# A Two-Helix Binder on Lactate Racemase: A Study in Side-Chain Fit

## The starting design and how it sits

The target is lactate racemase from Eubacteriales, an enzyme that interconverts the two mirror-image forms of lactate; the chain used here may be only one domain of it. The binder is a minibinder of 63 residues.

Target sequence: MRHNVYFSIIPKKPADIAISTNGGYPLDQNMYQSVKGMTAAEAACKNGGIIIMVSNCGDGHGGEGFYQALKNCESPQSLMDEILKIPQDETKPDQWEYQIQSRILMHHKVIYVMCEEYRAMAEEMGFETASDVNEALKRALDETGSGAHIAVIPDGVSVMVEKNQCGESQEF

Starting binder sequence: GHHHNHEEERKEMKRLFQKFFKKNLKERLKKHGGDPSPQERAAMAASAMVKALKQARKIMKKR

Predicted structure:
């Protein structure tokens, strides 16, 4: 019968492509806030897989330290290497956020579906961007193959709140 | 900086989003009429999701 490809709780079977959101307005105001919903996709997606993050981010990056760290690093791996050298009592502004973001980018390509105004900025930070989710999904499928396992997580923030429970799937 | 959200506003957005998502997805599945492939289902779910975000945002902004 039909297979369920969307989830309100993180599935145990890792996906090749995971699509998430930050729960929409107002939580999707900026990229800093949107890291939360992206971790739901990270949890659902295998290493080397593609994350599609649907978040408008109409207020931009949301954190100067977060932005500058991602923009200026040579790679997500190099940024993580620098973070690991920092003593715990000398953590920098926004460090927890760009540490999480670096971890995701080390293991995943991230395609942001976001407002037009900040797409160039997101690309400076190491993300790809797309104008709509169908374009992003087509691009991801072209890279992963037509047999890709796809997870759709409609509200990545709500899923993260319920992460410790064994999830349920919905079939359509 | 860290952005703060009111719990009541967040709950309202979540409720509207879930309501619209289920409605929009149901419409797409009905219009398809057959047994969609996994990739077609993913595309329908993703499209329904984006529309639901826009619908809920529109209501929240009218206040």
């Amino acid at each position: 019968m039909r297979h369920n490809v969307y989830f309100s709780i993180i599935p145990k079977k890792p996906a090749d492509i995971a699509i998430s959101t930050n729960g929409g307005y107002p939580l999707d105001q900026n990229m800093y806030q949107s890291v939360k919903g992206m971790t739901a996709a990270e949890a659902a997606c295998k290493n080397g897989g593609i994350i599609i993050m649907v978040s408008n981010c109409g207020d931009g990056h949301g954190g100067e330290g977060f932005y500058q760290a991602l923009k200026n690093c040579e790679s997500p791996q190099s940024l993580m290497d620098e973070i690991l050298k920092i003593p715990q009592d000398e953590t920098k502004p926004d460090q927890w956020e760009y540490q999480i973001q670096s971890r995701i980018l080390m293991h995943h390509k991230v395609i942001y579906v976001m407002c037009e105004e900040y797409r160039a900025m997101a690309e400076e930070m190491g993300f790809e961007t797309a104008s709509d989710v169908n374009e992003a999904l087509k691009r991801a499928l072209d890279e992963t193959g037509s047999g890709a396992h796809i997870a759709v997580i409609p509200d990545g923030v709500s899923v993260m709140v319920e992460k410790n429970q064994c999830g349920e799937s919905q079939e359509f | 900086g860290h952005h703060h959200n009111h719990e009541e506003e967040r709950k309202e957005m979540k409720r509207l989003f879930q309501k619209f998502f289920k409605k929009n997805l149901k419409e797409r599945l009905k219009k398809h009429g057959g047994d969609p492939s996994p990739q077609e289902r993913a595309a329908m779910a993703a499209s329904a999701m984006v529309k639901a975000l826009k619908q809920a945002r529109k209501i929240m902004k009218k206040r």

Structures and binding outcomes alike are computed by a structure prediction model, not measured.

Two binder helices lie against the target. On helix 1, Met13 rests on target Gly24 and Tyr25, Phe17 on Pro154 and Asp155, and Phe21 on Tyr6 and Pro154. On helix 2, Ala42, Ala45 and Ala46 face target Ile150, Val152 and Val133, while Met49 and Leu53 reach Thr21. Polar contacts flank this nonpolar strip: the side chains of Gln39 and Arg41 hydrogen-bond to the backbone of target Ser146 and His3. Each step below applies its edits to the parent sequence, the best design so far.

## The alanine face of helix 2

Following A42G, the complex with the target is predicted to be far less stable, so the parent sequence stays as it is. In the parent, Ala42 sits against target Ile150. Glycine has no side chain to offer that nonpolar neighbor, a likely reason for the loss, though the model finds no reliable placement from which to read new contacts.

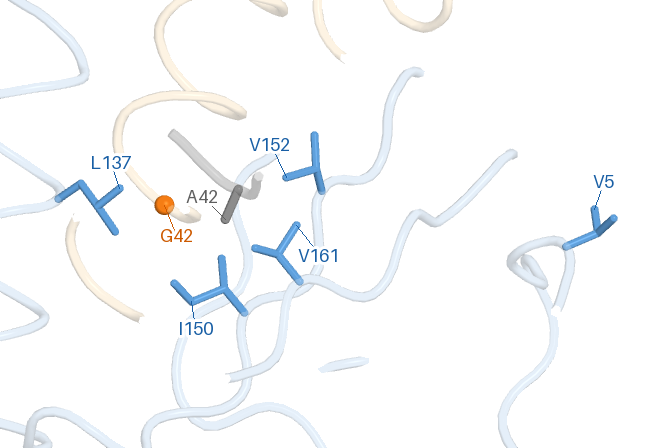
Close-up of A42G, old side chain gray and new one orange, with the target's Val5, Leu137, Ile150, Val152 and Val161 in blue. Each close-up shows one of several predicted models, with close polar atoms joined by dashes; the text counts only contacts that most of the models share.

According to the prediction, the A45N/L53I variant binds the target far worse than the parent sequence, and neither edit is kept. Ala45 touches target Val152 and Leu53 touches Thr21. Asparagine puts a polar group beside a valine, which may hurt, but the paired edits cannot be separated and the predicted placement is too uncertain to help.

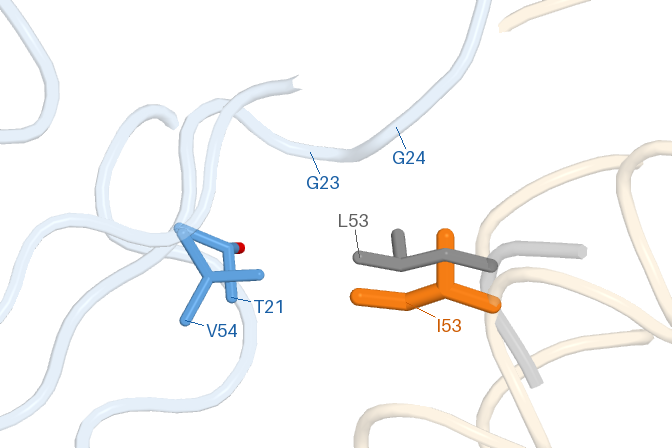
Close-up of L53I with the target's Thr21, Gly23, Gly24 and Val54.

Next is the binder carrying H3F/A46G, which is predicted to fall far short of the parent sequence in binding the target; the parent is retained. Binder His3, in the leading loop, has no lasting contact with the target, whereas Ala46 lies on target Val133. Glycine gives up that side-chain contact, but H3F changes too, and without a dependable pose the blame cannot be divided.

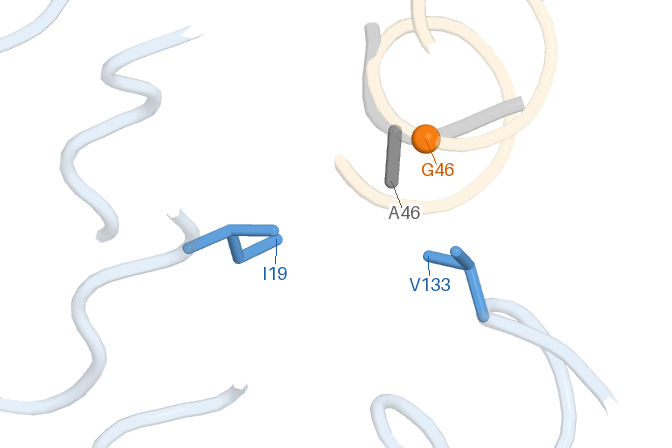
Close-up of A46G with the target's Ile19 and Val133.

## Phe21, Arg41 and the target's first strand

As a variant of the parent sequence, F21I/M60Q is a weaker predicted binder of the target, and it is set aside. Phe21 spans target Tyr6 and Pro154; Ile21 keeps only Pro154. Residue 60 stays on Tyr25 as glutamine. The binder also shifts, and Met49 loses Val54. Isoleucine's smaller, non-aromatic side chain may cover less here, although M60Q could contribute.

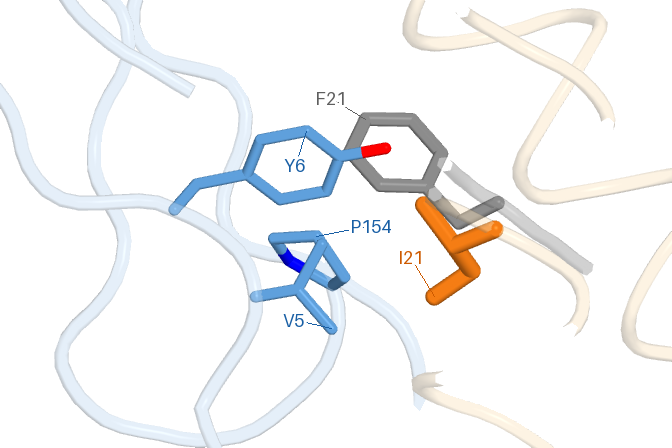
Close-up of F21I with the target's Val5, Tyr6 and Pro154.

Predicted affinity class for R41L: severely compromised. The parent sequence keeps Arg41, whose side chain hydrogen-bonds to the backbone of target His3. Leu41 rests on target Val161 instead, and its side chain cannot hydrogen-bond, which probably costs more than the new contact returns. Phe21 and Leu25 also leave Tyr6. Arg57 gains a salt bridge with target Asp28, yet that does not rescue the variant.

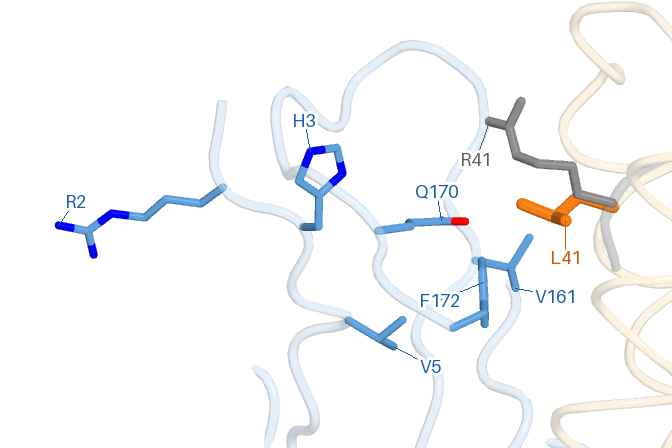
Close-up of R41L with the target's Arg2, His3, Val5, Val161, Gln170 and Phe172.

Following K14L/R41I, the complex is predicted to be far less stable, and the parent sequence is unchanged. Lys14 lies against target Ser158, and Arg41 holds His3 as before. Both edits replace a charged side chain with a purely nonpolar one, a plausible liability. No trustworthy placement emerges, so their separate effects remain unknown.

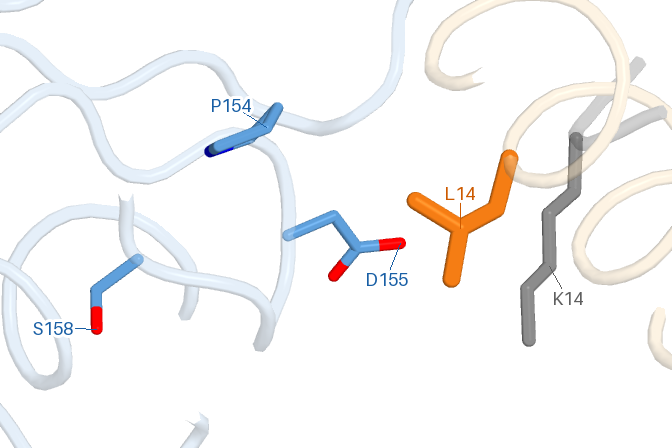
Close-up of K14L with the target's Pro154, Asp155 and Ser158.

According to the prediction, the R41H variant binds the target about as well as the parent sequence, which is kept. His41 trades target His3 for Arg2 and a hydrogen bond to Asn4. Unlike leucine, histidine can still hydrogen-bond, which may be why this change is tolerated. Elsewhere, Lys14 forms a salt bridge with target Glu162, while Phe21 exchanges Tyr6 for Val5.

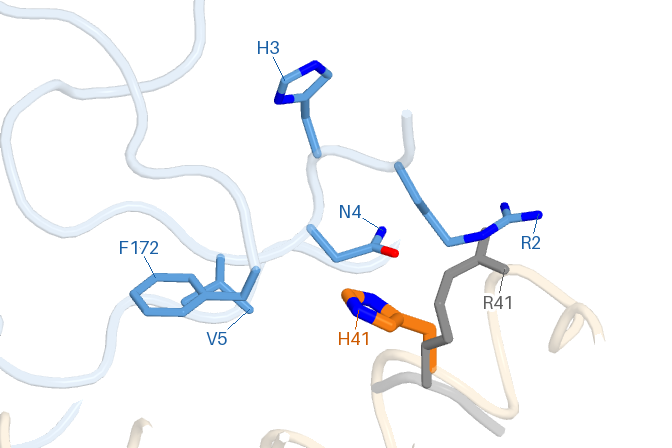
Close-up of R41H with the target's Arg2, His3, Asn4, Val5 and Phe172.

## From the leading loops to Val133 and Asn134

Now the binder carries H3F/A46L, which is predicted to perform far worse than the parent sequence against the target; the edits are dropped. Leucine is bulkier than the alanine that rests on target Val133, so crowding is possible. However, H3F also accompanied the glycine tested at position 46, so it may share the blame both times. Again the modelled placement is unreliable.

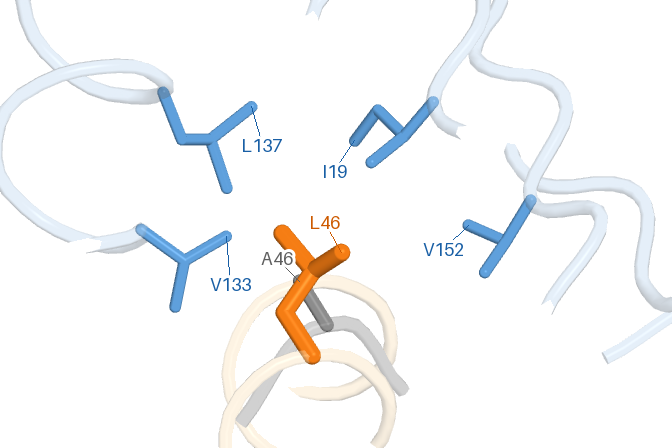
Close-up of A46L with the target's Ile19, Val133, Leu137 and Val152.

As a variant of the parent sequence, D35Y/S47A is a far weaker predicted binder of the target, and the parent stands. Residue 35, in the loop between the helices, makes no lasting contact before or after. Residue 47 only grazes target Val133 as either serine or alanine. Arg41 loses His3, but the contacts do not convincingly explain so large a drop.

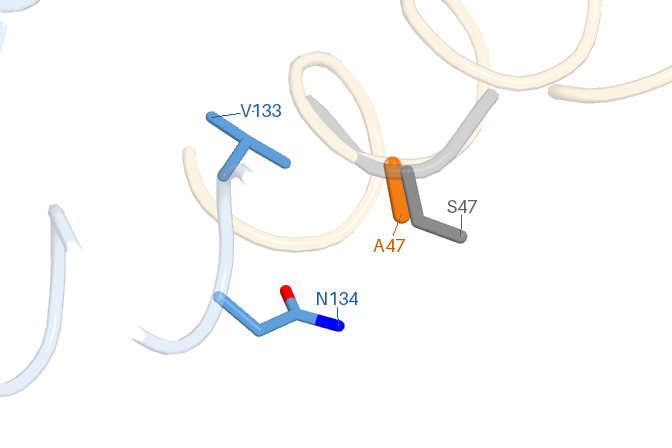
Close-up of S47A with the target's Val133 and Asn134.

Predicted affinity class for K22Q/R41M: compromised. Neither edit enters the parent sequence. Lys22 has only a marginal contact with target Gln170, and Gln22 has none that lasts. Met41 loses the hydrogen bond to His3 and merely brushes Phe7, while the binder shifts and Phe21 and Leu25 leave Tyr6. Methionine's lack of charge may matter, but the edits are not separated.

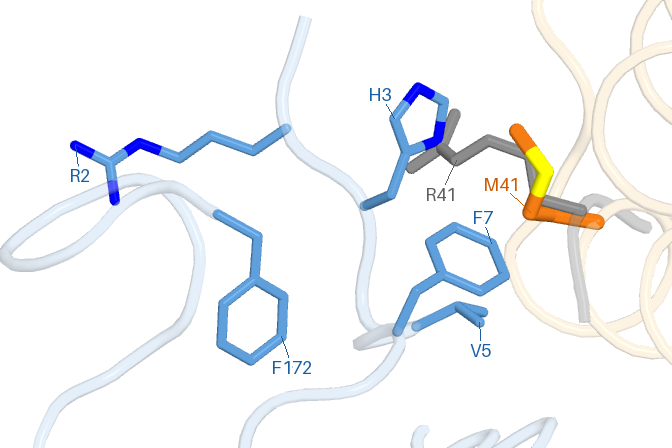
Close-up of R41M with the target's Arg2, His3, Val5, Phe7 and Phe172.

Following K19E/S47N, the complex with the target is predicted to be more stable, and both edits join the parent sequence. Residue 19 has no lasting target contact either way. Asn47, however, hydrogen-bonds to target Asn134, a polar match that may help. Phe21 now reaches Phe172 but leaves Tyr6, and Arg41 leaves His3. The share owed to K19E is unknown.

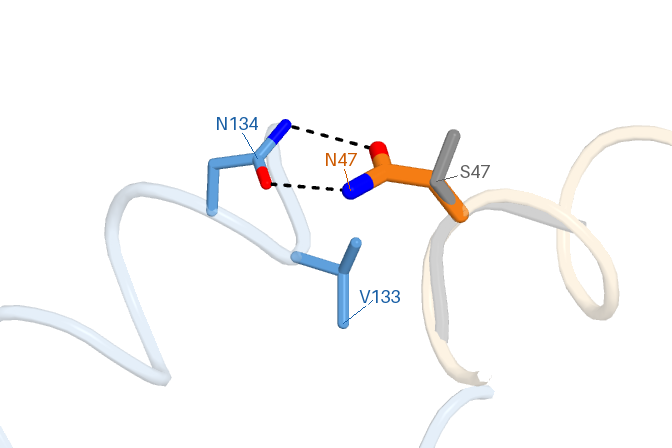
Close-up of S47N with the target's Val133 and Asn134.

## Helix 1 against Pro154

According to the prediction, the F21Y/L53M variant binds the target worse than the parent sequence, which remains in place. Phe21 now touches target Phe7, Pro154 and Phe172; Tyr21 keeps only Pro154. Met53 holds Thr21 and adds Gly24 and Val54. The added contacts do not compensate overall, perhaps because the aromatic ones at position 21 are lost, though the edits came together.

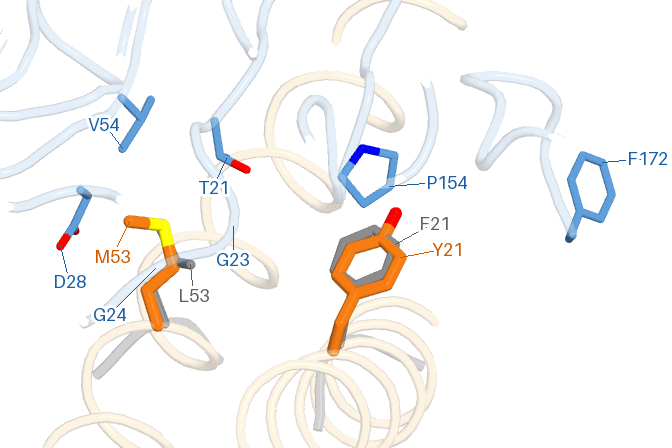
Close-up of L53M and F21Y with the target's Thr21, Gly23, Gly24, Asp28, Val54, Pro154 and Phe172.

Here the binder carries F17Y, which is predicted to outperform the parent sequence in binding the target, so Tyr17 is carried forward. Phe17 lay against target Pro154 and Asp155. Tyr17 stays on Pro154 and its side chain hydrogen-bonds to that residue's backbone. The added hydroxyl, on a ring that still makes contact, plausibly accounts for the gain, even though Phe21 loses Phe172.

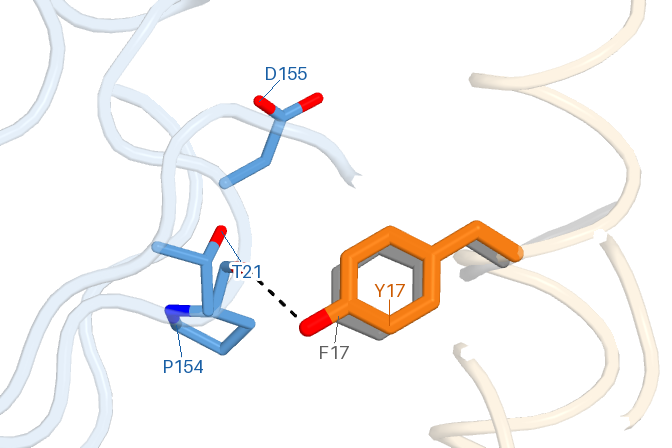
Close-up of F17Y with the target's Thr21, Pro154 and Asp155.

## The Tyr25 loop and the outer edge

As a variant of the parent sequence, M13N/M60V is a stronger predicted binder of the target, and both edits are adopted. Met13 touched Gly24 and Tyr25; Asn13 stays on Tyr25 and hydrogen-bonds through its side chain to the backbone of Gly23 and Tyr25. That polar match may help. Val60 remains on Tyr25. Nearby, Arg57 gains a salt bridge with Asp28 and a hydrogen bond to Gln29, so credit stays shared.

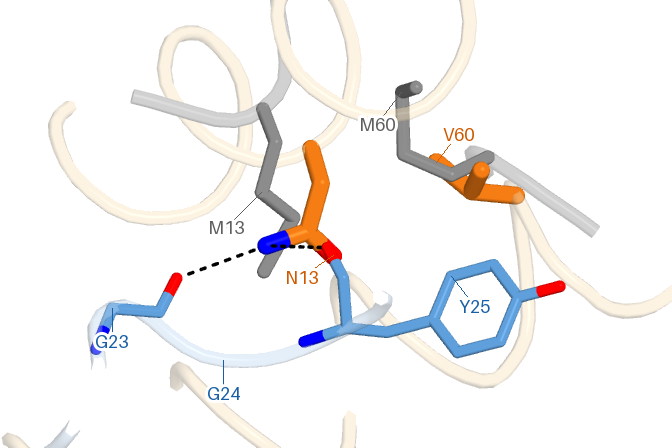
Close-up of M13N and M60V with the target's Gly23, Gly24 and Tyr25.

Predicted affinity class for R10I/K61L: essentially unaltered. The parent sequence keeps Arg10 and Lys61. Ile10 still covers target Pro26 and Leu27, and Leu61 still meets Tyr25. These contacts evidently do not require a charge in the model, which may be why the nonpolar replacements make little difference.

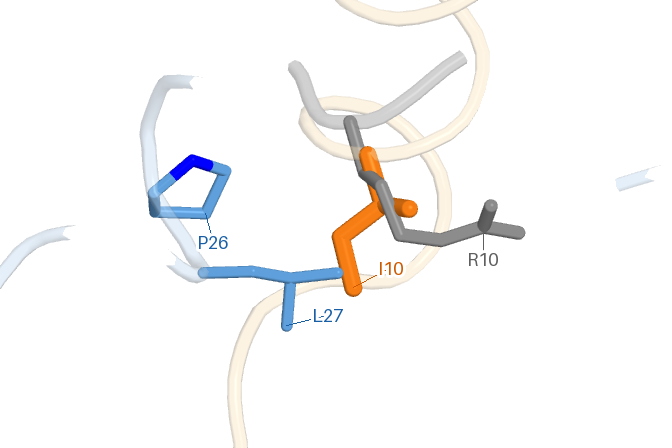
Close-up of R10I with the target's Pro26 and Leu27.

Following R41L in this newer background, the complex is predicted to be about equally stable, and Arg41 stays. Arg41 now has only a glancing contact with target Met1, and Leu41 has a similarly slight one with Arg2. With no hydrogen bond to His3 left to lose, the substitution probably costs less than before. Gln39 does lose its contact with Ile150.

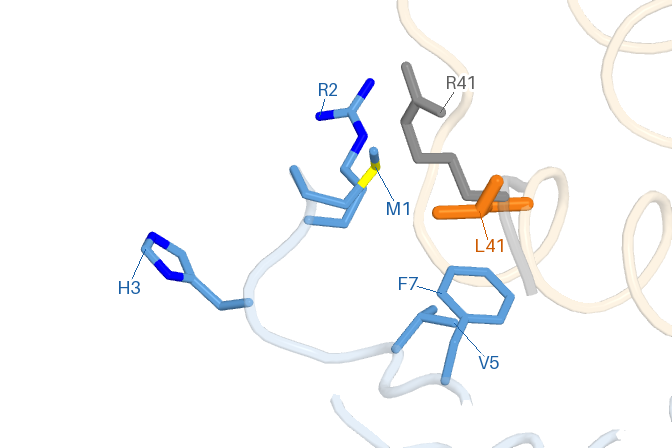
Close-up of R41L with the target's Met1, Arg2, His3, Val5 and Phe7.

## The final complex

The overall best is the parent sequence carrying K19E/S47N, F17Y and M13N/M60V. It is predicted to bind far better than the starting design.

Final binder sequence: GHHHNHEEERKENKRLYQEFFKKNLKERLKKHGGDPSPQERAAMAANAMVKALKQARKIVKKR

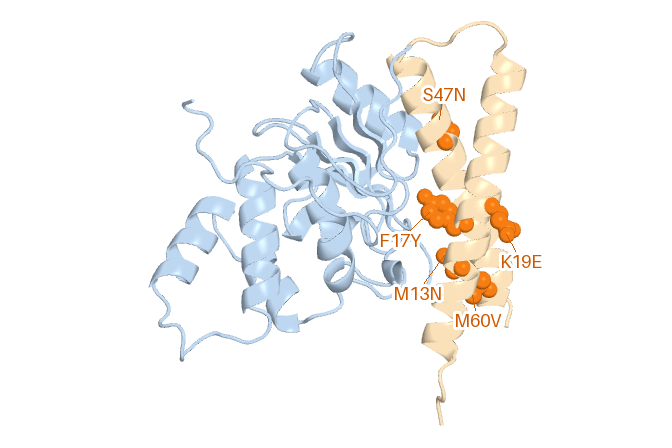
The whole final complex, target pale blue and binder pale orange, with side chains that differ from the start shown as orange spheres.

## What this target wants from a binder

The predictions favor a close nonpolar face on helix 2, edged with well-placed polar groups. Ala42 against target Ile150 is the clearest case for a small side chain rather than none. Ala45 and Ala46, facing Val152 and Val133, are also best left alone, though their replacements were always tested with other edits. Leu53 belongs to the same face; neither isoleucine nor methionine helped in combination. Met49, bridging Thr21, Val54 and Pro154, was never varied.

Near Pro154, position 17 favors an aromatic ring with a hydroxyl, while position 21 seems to favor plain phenylalanine, with less certainty. Asparagine looks useful at position 13, facing the Gly23 and Tyr25 backbone, and at position 47, facing Asn134, though each arrived with a partner edit. Arg57 suits Asp28 and Gln29, but its salt bridge alone does not ensure a better predicted complex.

Position 41 depends on context: losing its hydrogen bond to His3 accompanies weaker predicted binding in the early background, except where histidine finds another polar partner, and leucine is tolerated later. Positions 10 and 61 accept nonpolar replacements together. The main things to avoid are stripping side chains from the alanine face, giving up an established polar contact without replacing it, and assuming that a longer list of contacts means stronger predicted binding.